# Substitutions in a nanobody directed at a YCII-related domain

The site on this YCII-related domain-containing protein from Actinomycetes posed a mixed chemical problem. Its largely helical surface placed aliphatic and aromatic side chains among acidic ones, so a binder had to cover a nonpolar patch while leaving the nearby carboxylates with water or polar partners. Structures and changes in binding were all computational predictions, and none was checked by experiment.

Target sequence: MFVVLLQYTAPESEIDAQLVDHYEWVTQHYDAGDFIAAGHRHPRSGAVIIARAMSRGRLDAILATDPFALHKLVRYEVIEFQALRTIPELAKYADPLTPAAHK

Starting nanobody (VHH) sequence: QLQLVESGGGLVQAGGSLRLSCTASGSVDLIGWFRQGPGKEREFVAYINLDSGSIYYADSVKGRFTISRDNAKNTLYLQMNSLKSEDTAVYYCAALSWSLGIIPVWGKGTRVTVSS

This is the structural model for those sequences.
């Protein structure tokens, strides 16, 4: 799984101008099964996306199409972690029976 | 369940004016207008953040278009003055409501045609 942290680097007016398109993009990848959760930070300074396991290259390609990235409005920080345990509602997003790190 | 209904589109002469309306069926936090011209990508037009009261316009419409709101009717207006042929597009209302998640809601659009 990934935690993707977005930090706003532009004024609120520029962020708000792209916010609908950004959340349309989020919805597209949420419906495609790429994103598990998304929302804005409190206090308002950026956003958080939780992405399911995939190659880092695929995640980077997805993030490059974010309207916030296209308009250079944010800085990304990507944290990969192994989801070894989840609540039952998220069990399908837990890591597989065999850790992907070694085969 | 949030619905947006646009109205006020039509045919207008260049240099003319038109007012679009967007009525929301529920609470919204951020609402605005987008447009898509023939063979073009959808583009931002104007926005109001109802939490902060901030209003923002695309550079291409600044000084010609004015956004306003009737809170009692839950209706957003776009006053379009000094219309140009490049303003020809389908105009969409779009909104976000934090209480309903982060999924954008779009209206079906209203067509504006500016003739010379």
């Amino acid at each position: 799984m990934f935690v993707v942290l977005l930090q706003y680097t532009a004024p609120e007016s520029e962020i708000d101008a792209q916010l609908v398109d950004h959340y349309e993009w989020v919805t597209q990848h949420y419906d495609a099964g790429d994103f598990i959760a998304a929302g804005h930070r409190h206090p308002r300074s950026g956003a958080v996306i939780i992405a399911r396991a995939m190659s880092r290259g695929r995640l980077d390609a997805i993030l490059a199409t974010d309207p916030f990235a296209l308009h250079k409005l944010v800085r990304y920080e990507v944290i990969e972690f192994q989801a070894l345990r989840t609540i039952p509602e998220l069990a399908k997003y837990a890591d597989p029976l065999t850790p992907a790190a070694h085969k | 369940q949030l619905q947006l209904v646009e109205s006020g589109g039509g045919l207008v002469q260049a240099g003319g004016s038109l007012r679009l309306s967007c009525t929301a069926s529920g609470s919204v936090d951020l609402i605005g207008w987008f447009r898509q011209g023939p063979g073009k990508e959808r583009e931002f037009v104007a926005y109001i953040n109802l939490d902060s009261g901030s209003i923002y316009y695309a550079d291409s419409v600044k000084g010609r278009f004015t956004i306003s709101r009737d809170n009692a009717k839950n209706t957003l207006y776009l006053q379009m003055n000094s219309l140009k042929s490049e303003d020809t597009a389908v105009y969409y209302c779009a909104a976000l409501s934090w209480s309903l998640g982060i999924i954008p809601v779009w209206g079906k659009g209203t067509r504006v045609t500016v003739s010379s």

Residues were numbered sequentially along each chain, without an antibody numbering scheme. Each variant was made from, and compared with, the working design, meaning the best design up to that point.

(1) With L96→F in place, predicted binding fell. Binder L96 had rested against target L19, V20 and Y23, the nonpolar middle of the helical face, whereas the phenylalanine variant could not be positioned reliably. A larger, rigid ring may have fitted poorly where the branched aliphatic side chain had sat. Leucine was retained.

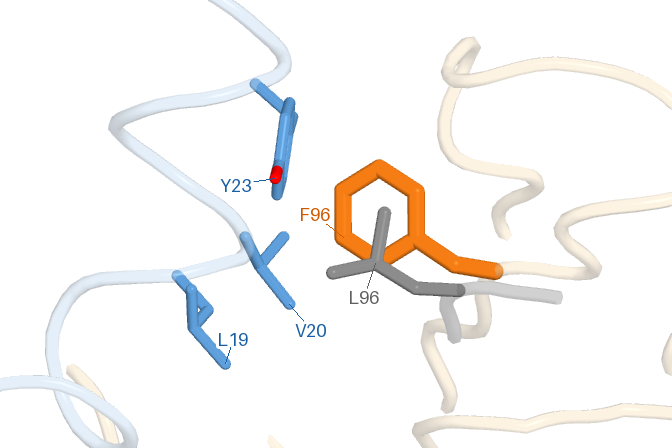
Binder L96→F, with the old side chain in gray, the new one in orange and target L19, V20 and Y23 in blue. The close-ups each come from a single predicted structure, whose polar contacts are dashed; the text goes by what most predictions agree on, which may be fewer bonds.

(2) With P104→R, the modelled complex seemed more loosely bound. Binder P104, in the third hypervariable loop (CDR3), had lain against target V20, Y23 and E24. Arginine could in principle pair with that glutamate, but no dependable pose emerged to support such a pairing. Loss of proline's compact shape or backbone restraint was a plausible cost, and the substitution was dropped.

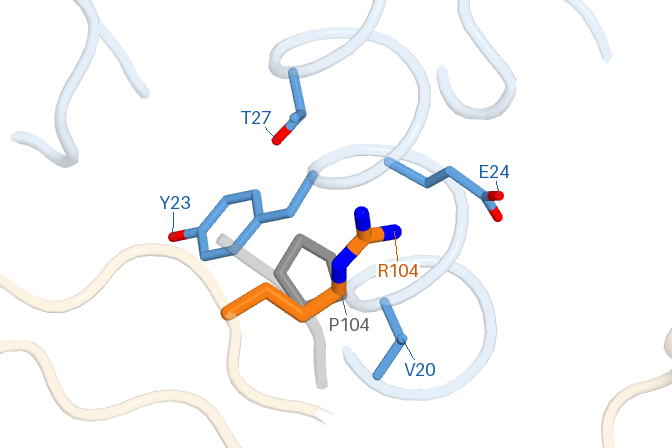
Binder P104→R beside target V20, Y23, E24 and T27.

(3) Introducing I102→E gave essentially no shift in predicted binding. Binder I102, also in CDR3, had contacted target Y23 and A38, and the placement of the glutamate variant was uncertain. The contacts therefore did not explain why a charge was tolerated in place of a hydrocarbon side chain. The working design stayed as it was.

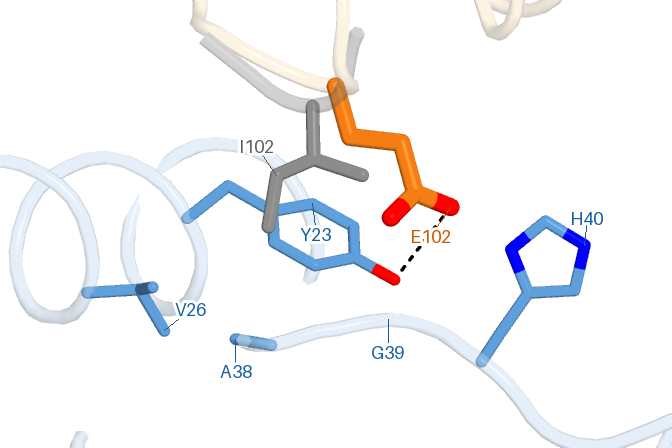
Binder I102→E with target Y23, V26, A38, G39 and H40.

(4) Computed affinity for the target following P104→V, with the working design as reference, decreased. Proline's contacts with target V20, Y23 and E24 gave way to a poorly defined arrangement. Valine is nonpolar and close to proline in size, so the result suggested that the ring itself, or the loop shape it imposed, mattered. Proline was kept.

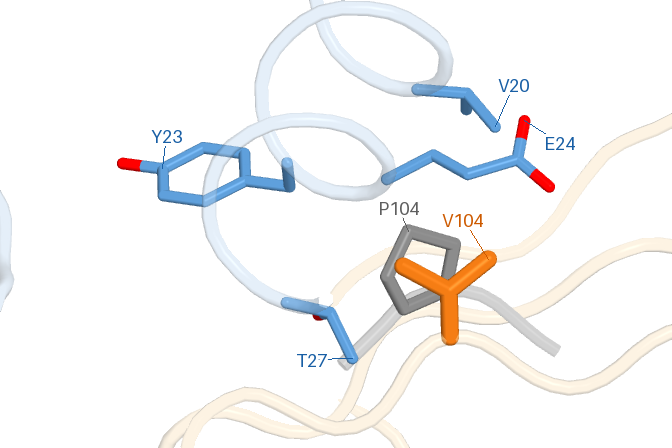
Binder P104→V near target V20, Y23, E24 and T27.

(5) Carrying P104→E, the binder was predicted to interact with the target more weakly than the working design did. No trustworthy geometry replaced the proline's fit against target V20, Y23 and E24. Repulsion from target E24 might have contributed, but basic, nonpolar and acidic replacements had all fared worse, making loss of proline the simpler explanation. The variant was set aside.

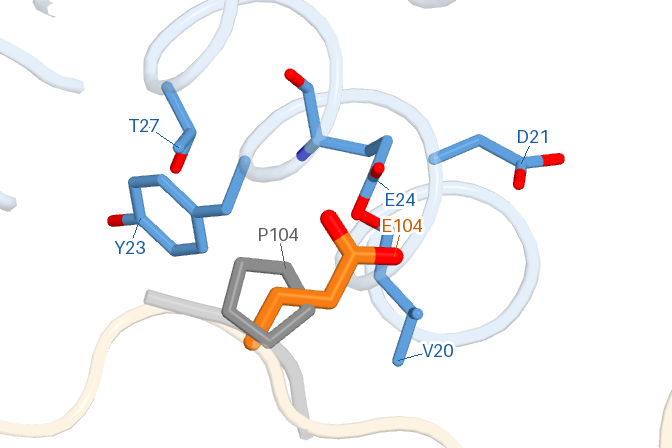
Binder P104→E, superimposed on the earlier design's pose, with target V20, D21, Y23, E24 and T27.

(6) When Y47→W was introduced into the working design, predicted binding declined. Binder Y47, on the framework strand leading into CDR2, had touched target D16, A17 and V20 and formed a hydrogen bond to the V20 backbone. The tryptophan variant had no well-determined binding mode. Its bulkier ring may have been hard to accommodate so close to the helix, and it was not carried forward.

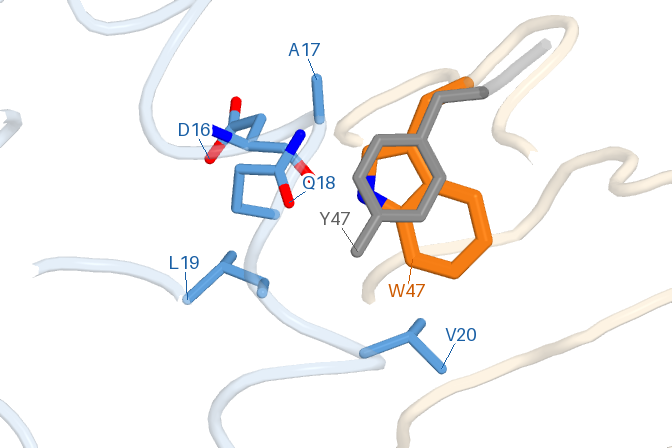
Binder Y47→W alongside target D16, A17, Q18, L19 and V20.

(7) With W98→Y in place, computed binding stayed about level. Binder W98 in CDR3 had spanned target L19, Y23 and H40, while the smaller tyrosine reached only H40. The lost contacts carried no evident penalty, which suggested that either aromatic side chain could serve in this background. Tryptophan remained in the working design.

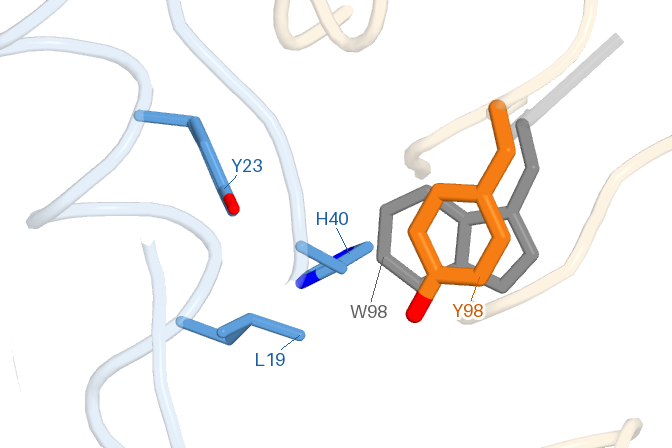
Binder W98→Y with target L19, Y23 and H40.

(8) With Y47→N, the modelled complex seemed far more tightly bound. The binder gave up tyrosine's packing against target D16, A17 and V20, along with its hydrogen bond to the V20 backbone, and asparagine bonded to the backbone of target D16 instead. A short amide probably supplied a polar partner without crowding the helix, a reading consistent with the decline predicted for tryptophan. This variant became the working design.

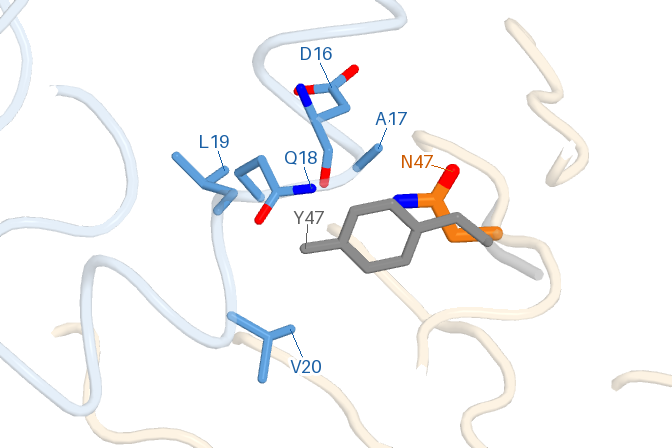
Binder Y47→N alongside target D16, A17, Q18, L19 and V20.

(9) Introducing N49→A brought a decline in predicted binding. Binder N49, in CDR2, had formed a hydrogen bond with target D16, whereas alanine only grazed that residue. A methyl group cannot donate a hydrogen bond, so the aspartate presumably lost a useful partner. Asparagine was retained.

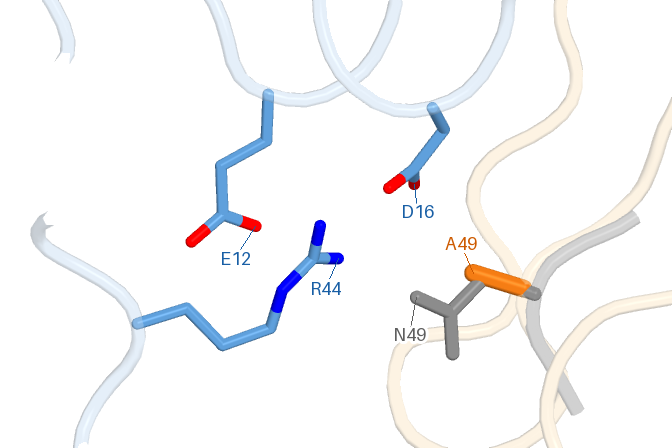
Binder N49→A near target E12, D16 and R44.

(10) Predicted affinity following Y56→V increased relative to the working design. Binder Y56, at the end of CDR2, had contacted target S13 and A17, and valine kept only the S13 contact. The contacts alone did not account for the gain, although a compact, β-branched residue may have suited the local strand or sat more easily against the helix. V56 was carried forward together with N47.

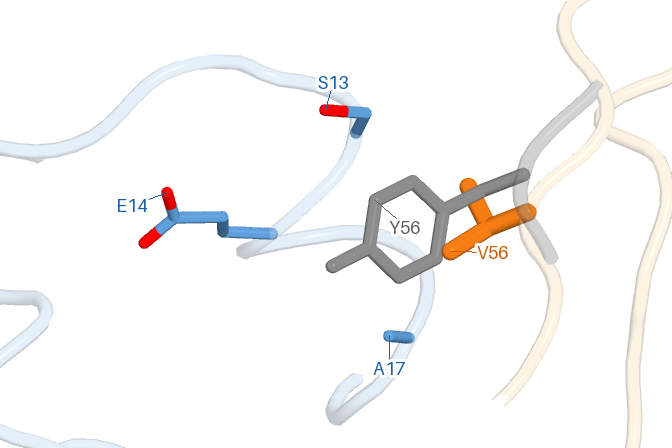
Binder Y56→V beside target S13, E14 and A17.

(11) Carrying N47→Y, the binder formed a computed interaction that was far weaker than that of the working design. The substitution removed the asparagine that had bonded to the backbone of target D16, and the resulting variant could not be placed with confidence. This reversal showed that the strong predicted preference for asparagine over tyrosine persisted with valine at binder position 56. N47 was kept.

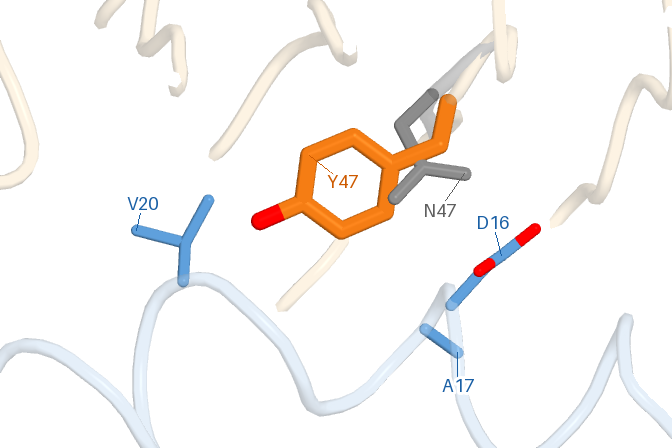
Binder N47→Y with target D16, A17 and V20.

(12) When S54→E was introduced into the working design, modelled binding declined. Binder S54, in CDR2, had made no consistent contact with the target. Glutamate reached target S13 but also brought its negative charge close to target E12. Repulsion between the carboxylates probably outweighed the added packing, and serine stayed.

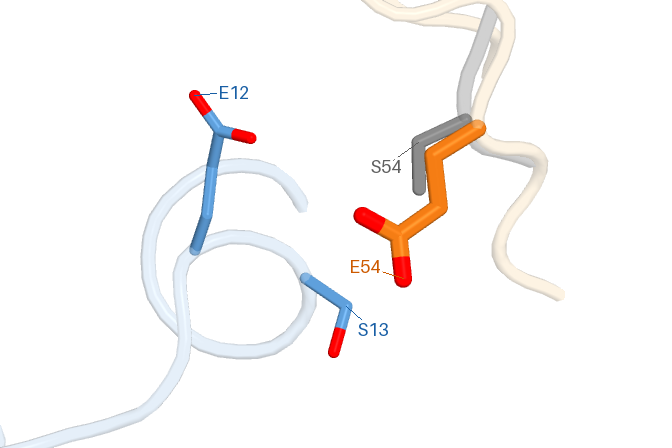
Binder S54→E near target E12 and S13.

(13) With N49→S in place, predicted binding fell. Binder N49 had both packed against target D16 and formed a hydrogen bond with it, while serine made only marginal contact. Serine can donate a hydrogen bond, but its hydroxyl was probably held too far away. Together with the alanine result, this pointed to a need for reach as well as polarity, and asparagine was again retained.

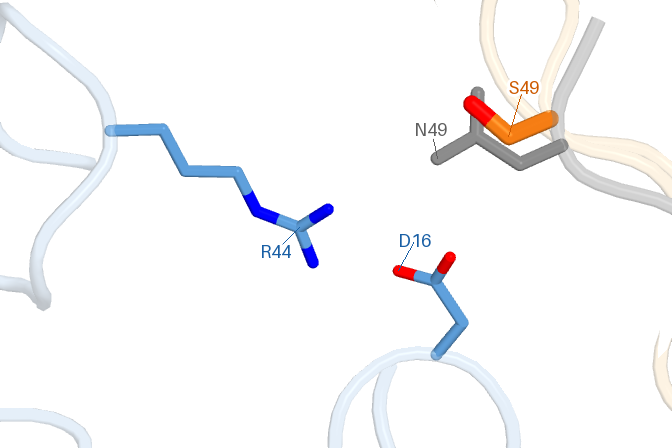
Binder N49→S with target D16 and R44.

(14) With I102→K, the complex seemed more loosely bound in the prediction. Binder I102 had contacted target Y23 in the working design. Lysine preserved that contact and added packing and a hydrogen bond with target H40, but binder W98 lost its own contact with that histidine. The long side chain may have competed with tryptophan for the same surface, so that the new bond came at a net cost. Lysine was not adopted.

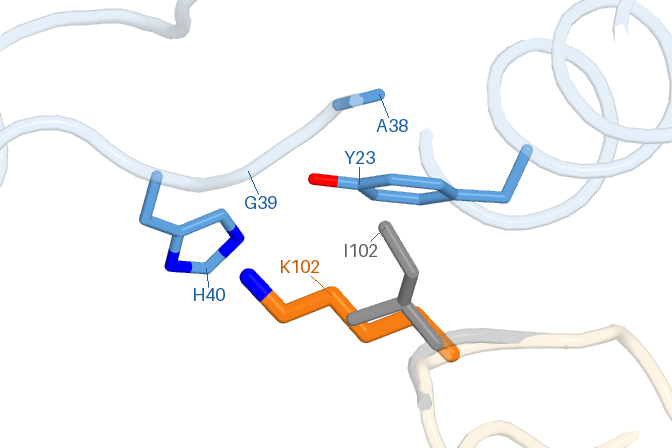
Binder I102→K beside target Y23, A38, G39 and H40.

(15) Introducing L30→V produced a decline in computed binding. Binder L30, in CDR1, had lain against target D16 and L19, whereas the shorter valine merely brushed L19. Elsewhere, binder W98 exchanged its contact with target L19 for one with Y23, and binder W106 no longer packed against target E24. Leucine's extra length seemed to help seat the wider interface, and it was kept.

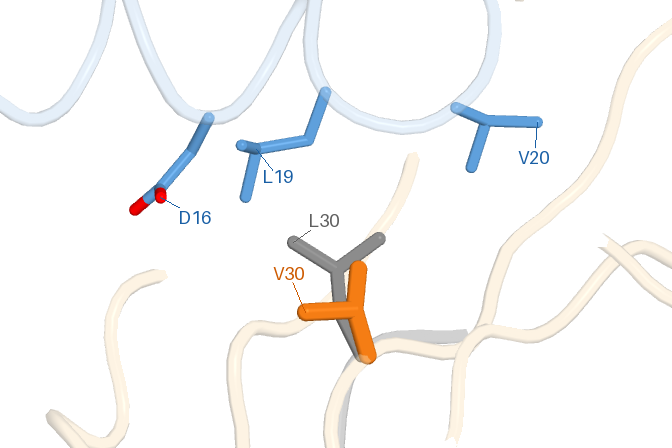
Binder L30→V near target D16, L19 and V20.

(16) Expected affinity following I102→G, with the working design as reference, increased. Isoleucine had rested on target Y23, which glycine scarcely reached, and binder W98 gained a contact with that tyrosine while keeping target L19 and H40. Removing the side chain may have given tryptophan room, or let CDR3 adopt a more suitable conformation. Glutamate and lysine, which offered neither advantage, had brought no gain. G102 was carried forward.

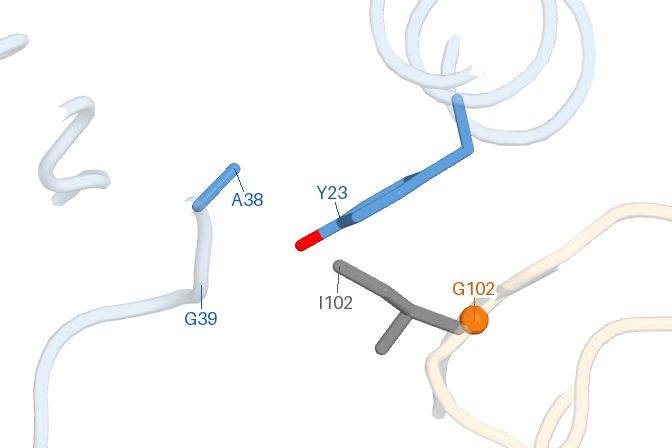
Binder I102→G with target Y23, A38 and G39.

The best design of the series was Y47→N/Y56→V/I102→G. It was predicted to bind far better than the starting nanobody, and its interface was modelled with confidence.

Final sequence: QLQLVESGGGLVQAGGSLRLSCTASGSVDLIGWFRQGPGKEREFVANINLDSGSIVYADSVKGRFTISRDNAKNTLYLQMNSLKSEDTAVYYCAALSWSLGGIPVWGKGTRVTVSS

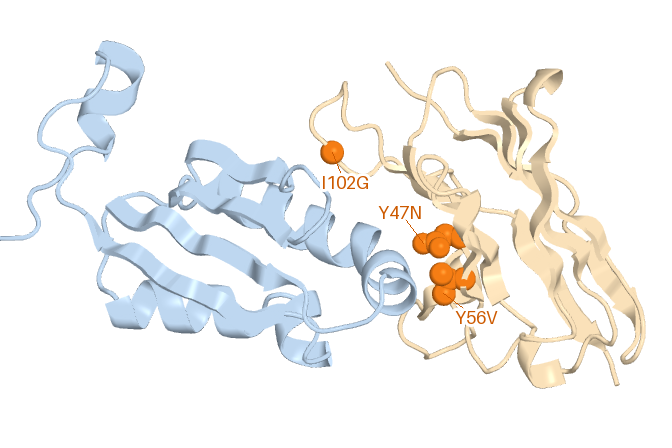
The whole final complex, with the target in pale blue, the binder in pale orange and the side chains that differ from the start as orange spheres.

Overall, the predictions favored a binder that covered target L19, V20 and Y23 with closely fitting nonpolar side chains. On the binder, leucine was preferred to phenylalanine at position 96 and to valine at 30, and proline to every replacement tried at 104. An aromatic residue at binder position 98 extended the interface to target H40, with tryptophan and tyrosine about equal where they were compared. Binder F34, A94 and W106 also met target V20, and binder F44 met target A17, although these positions were not varied.

Around that patch, the favored design gave the target's acidic residues polar partners. Asparagines at binder positions 47 and 49 both formed hydrogen bonds with target D16, the former through its backbone. Binder R42 formed salt bridges with target D21 and E24, and binder W106 a hydrogen bond with E24, though neither contribution was tested separately. Small residues were preferred at the flanks, namely valine at binder position 56 and glycine at 102. The predictions argued against large aromatic rings at binder position 47, side chains shorter than asparagine at 49, lysine at 102, and a negative charge at 54, next to target E12.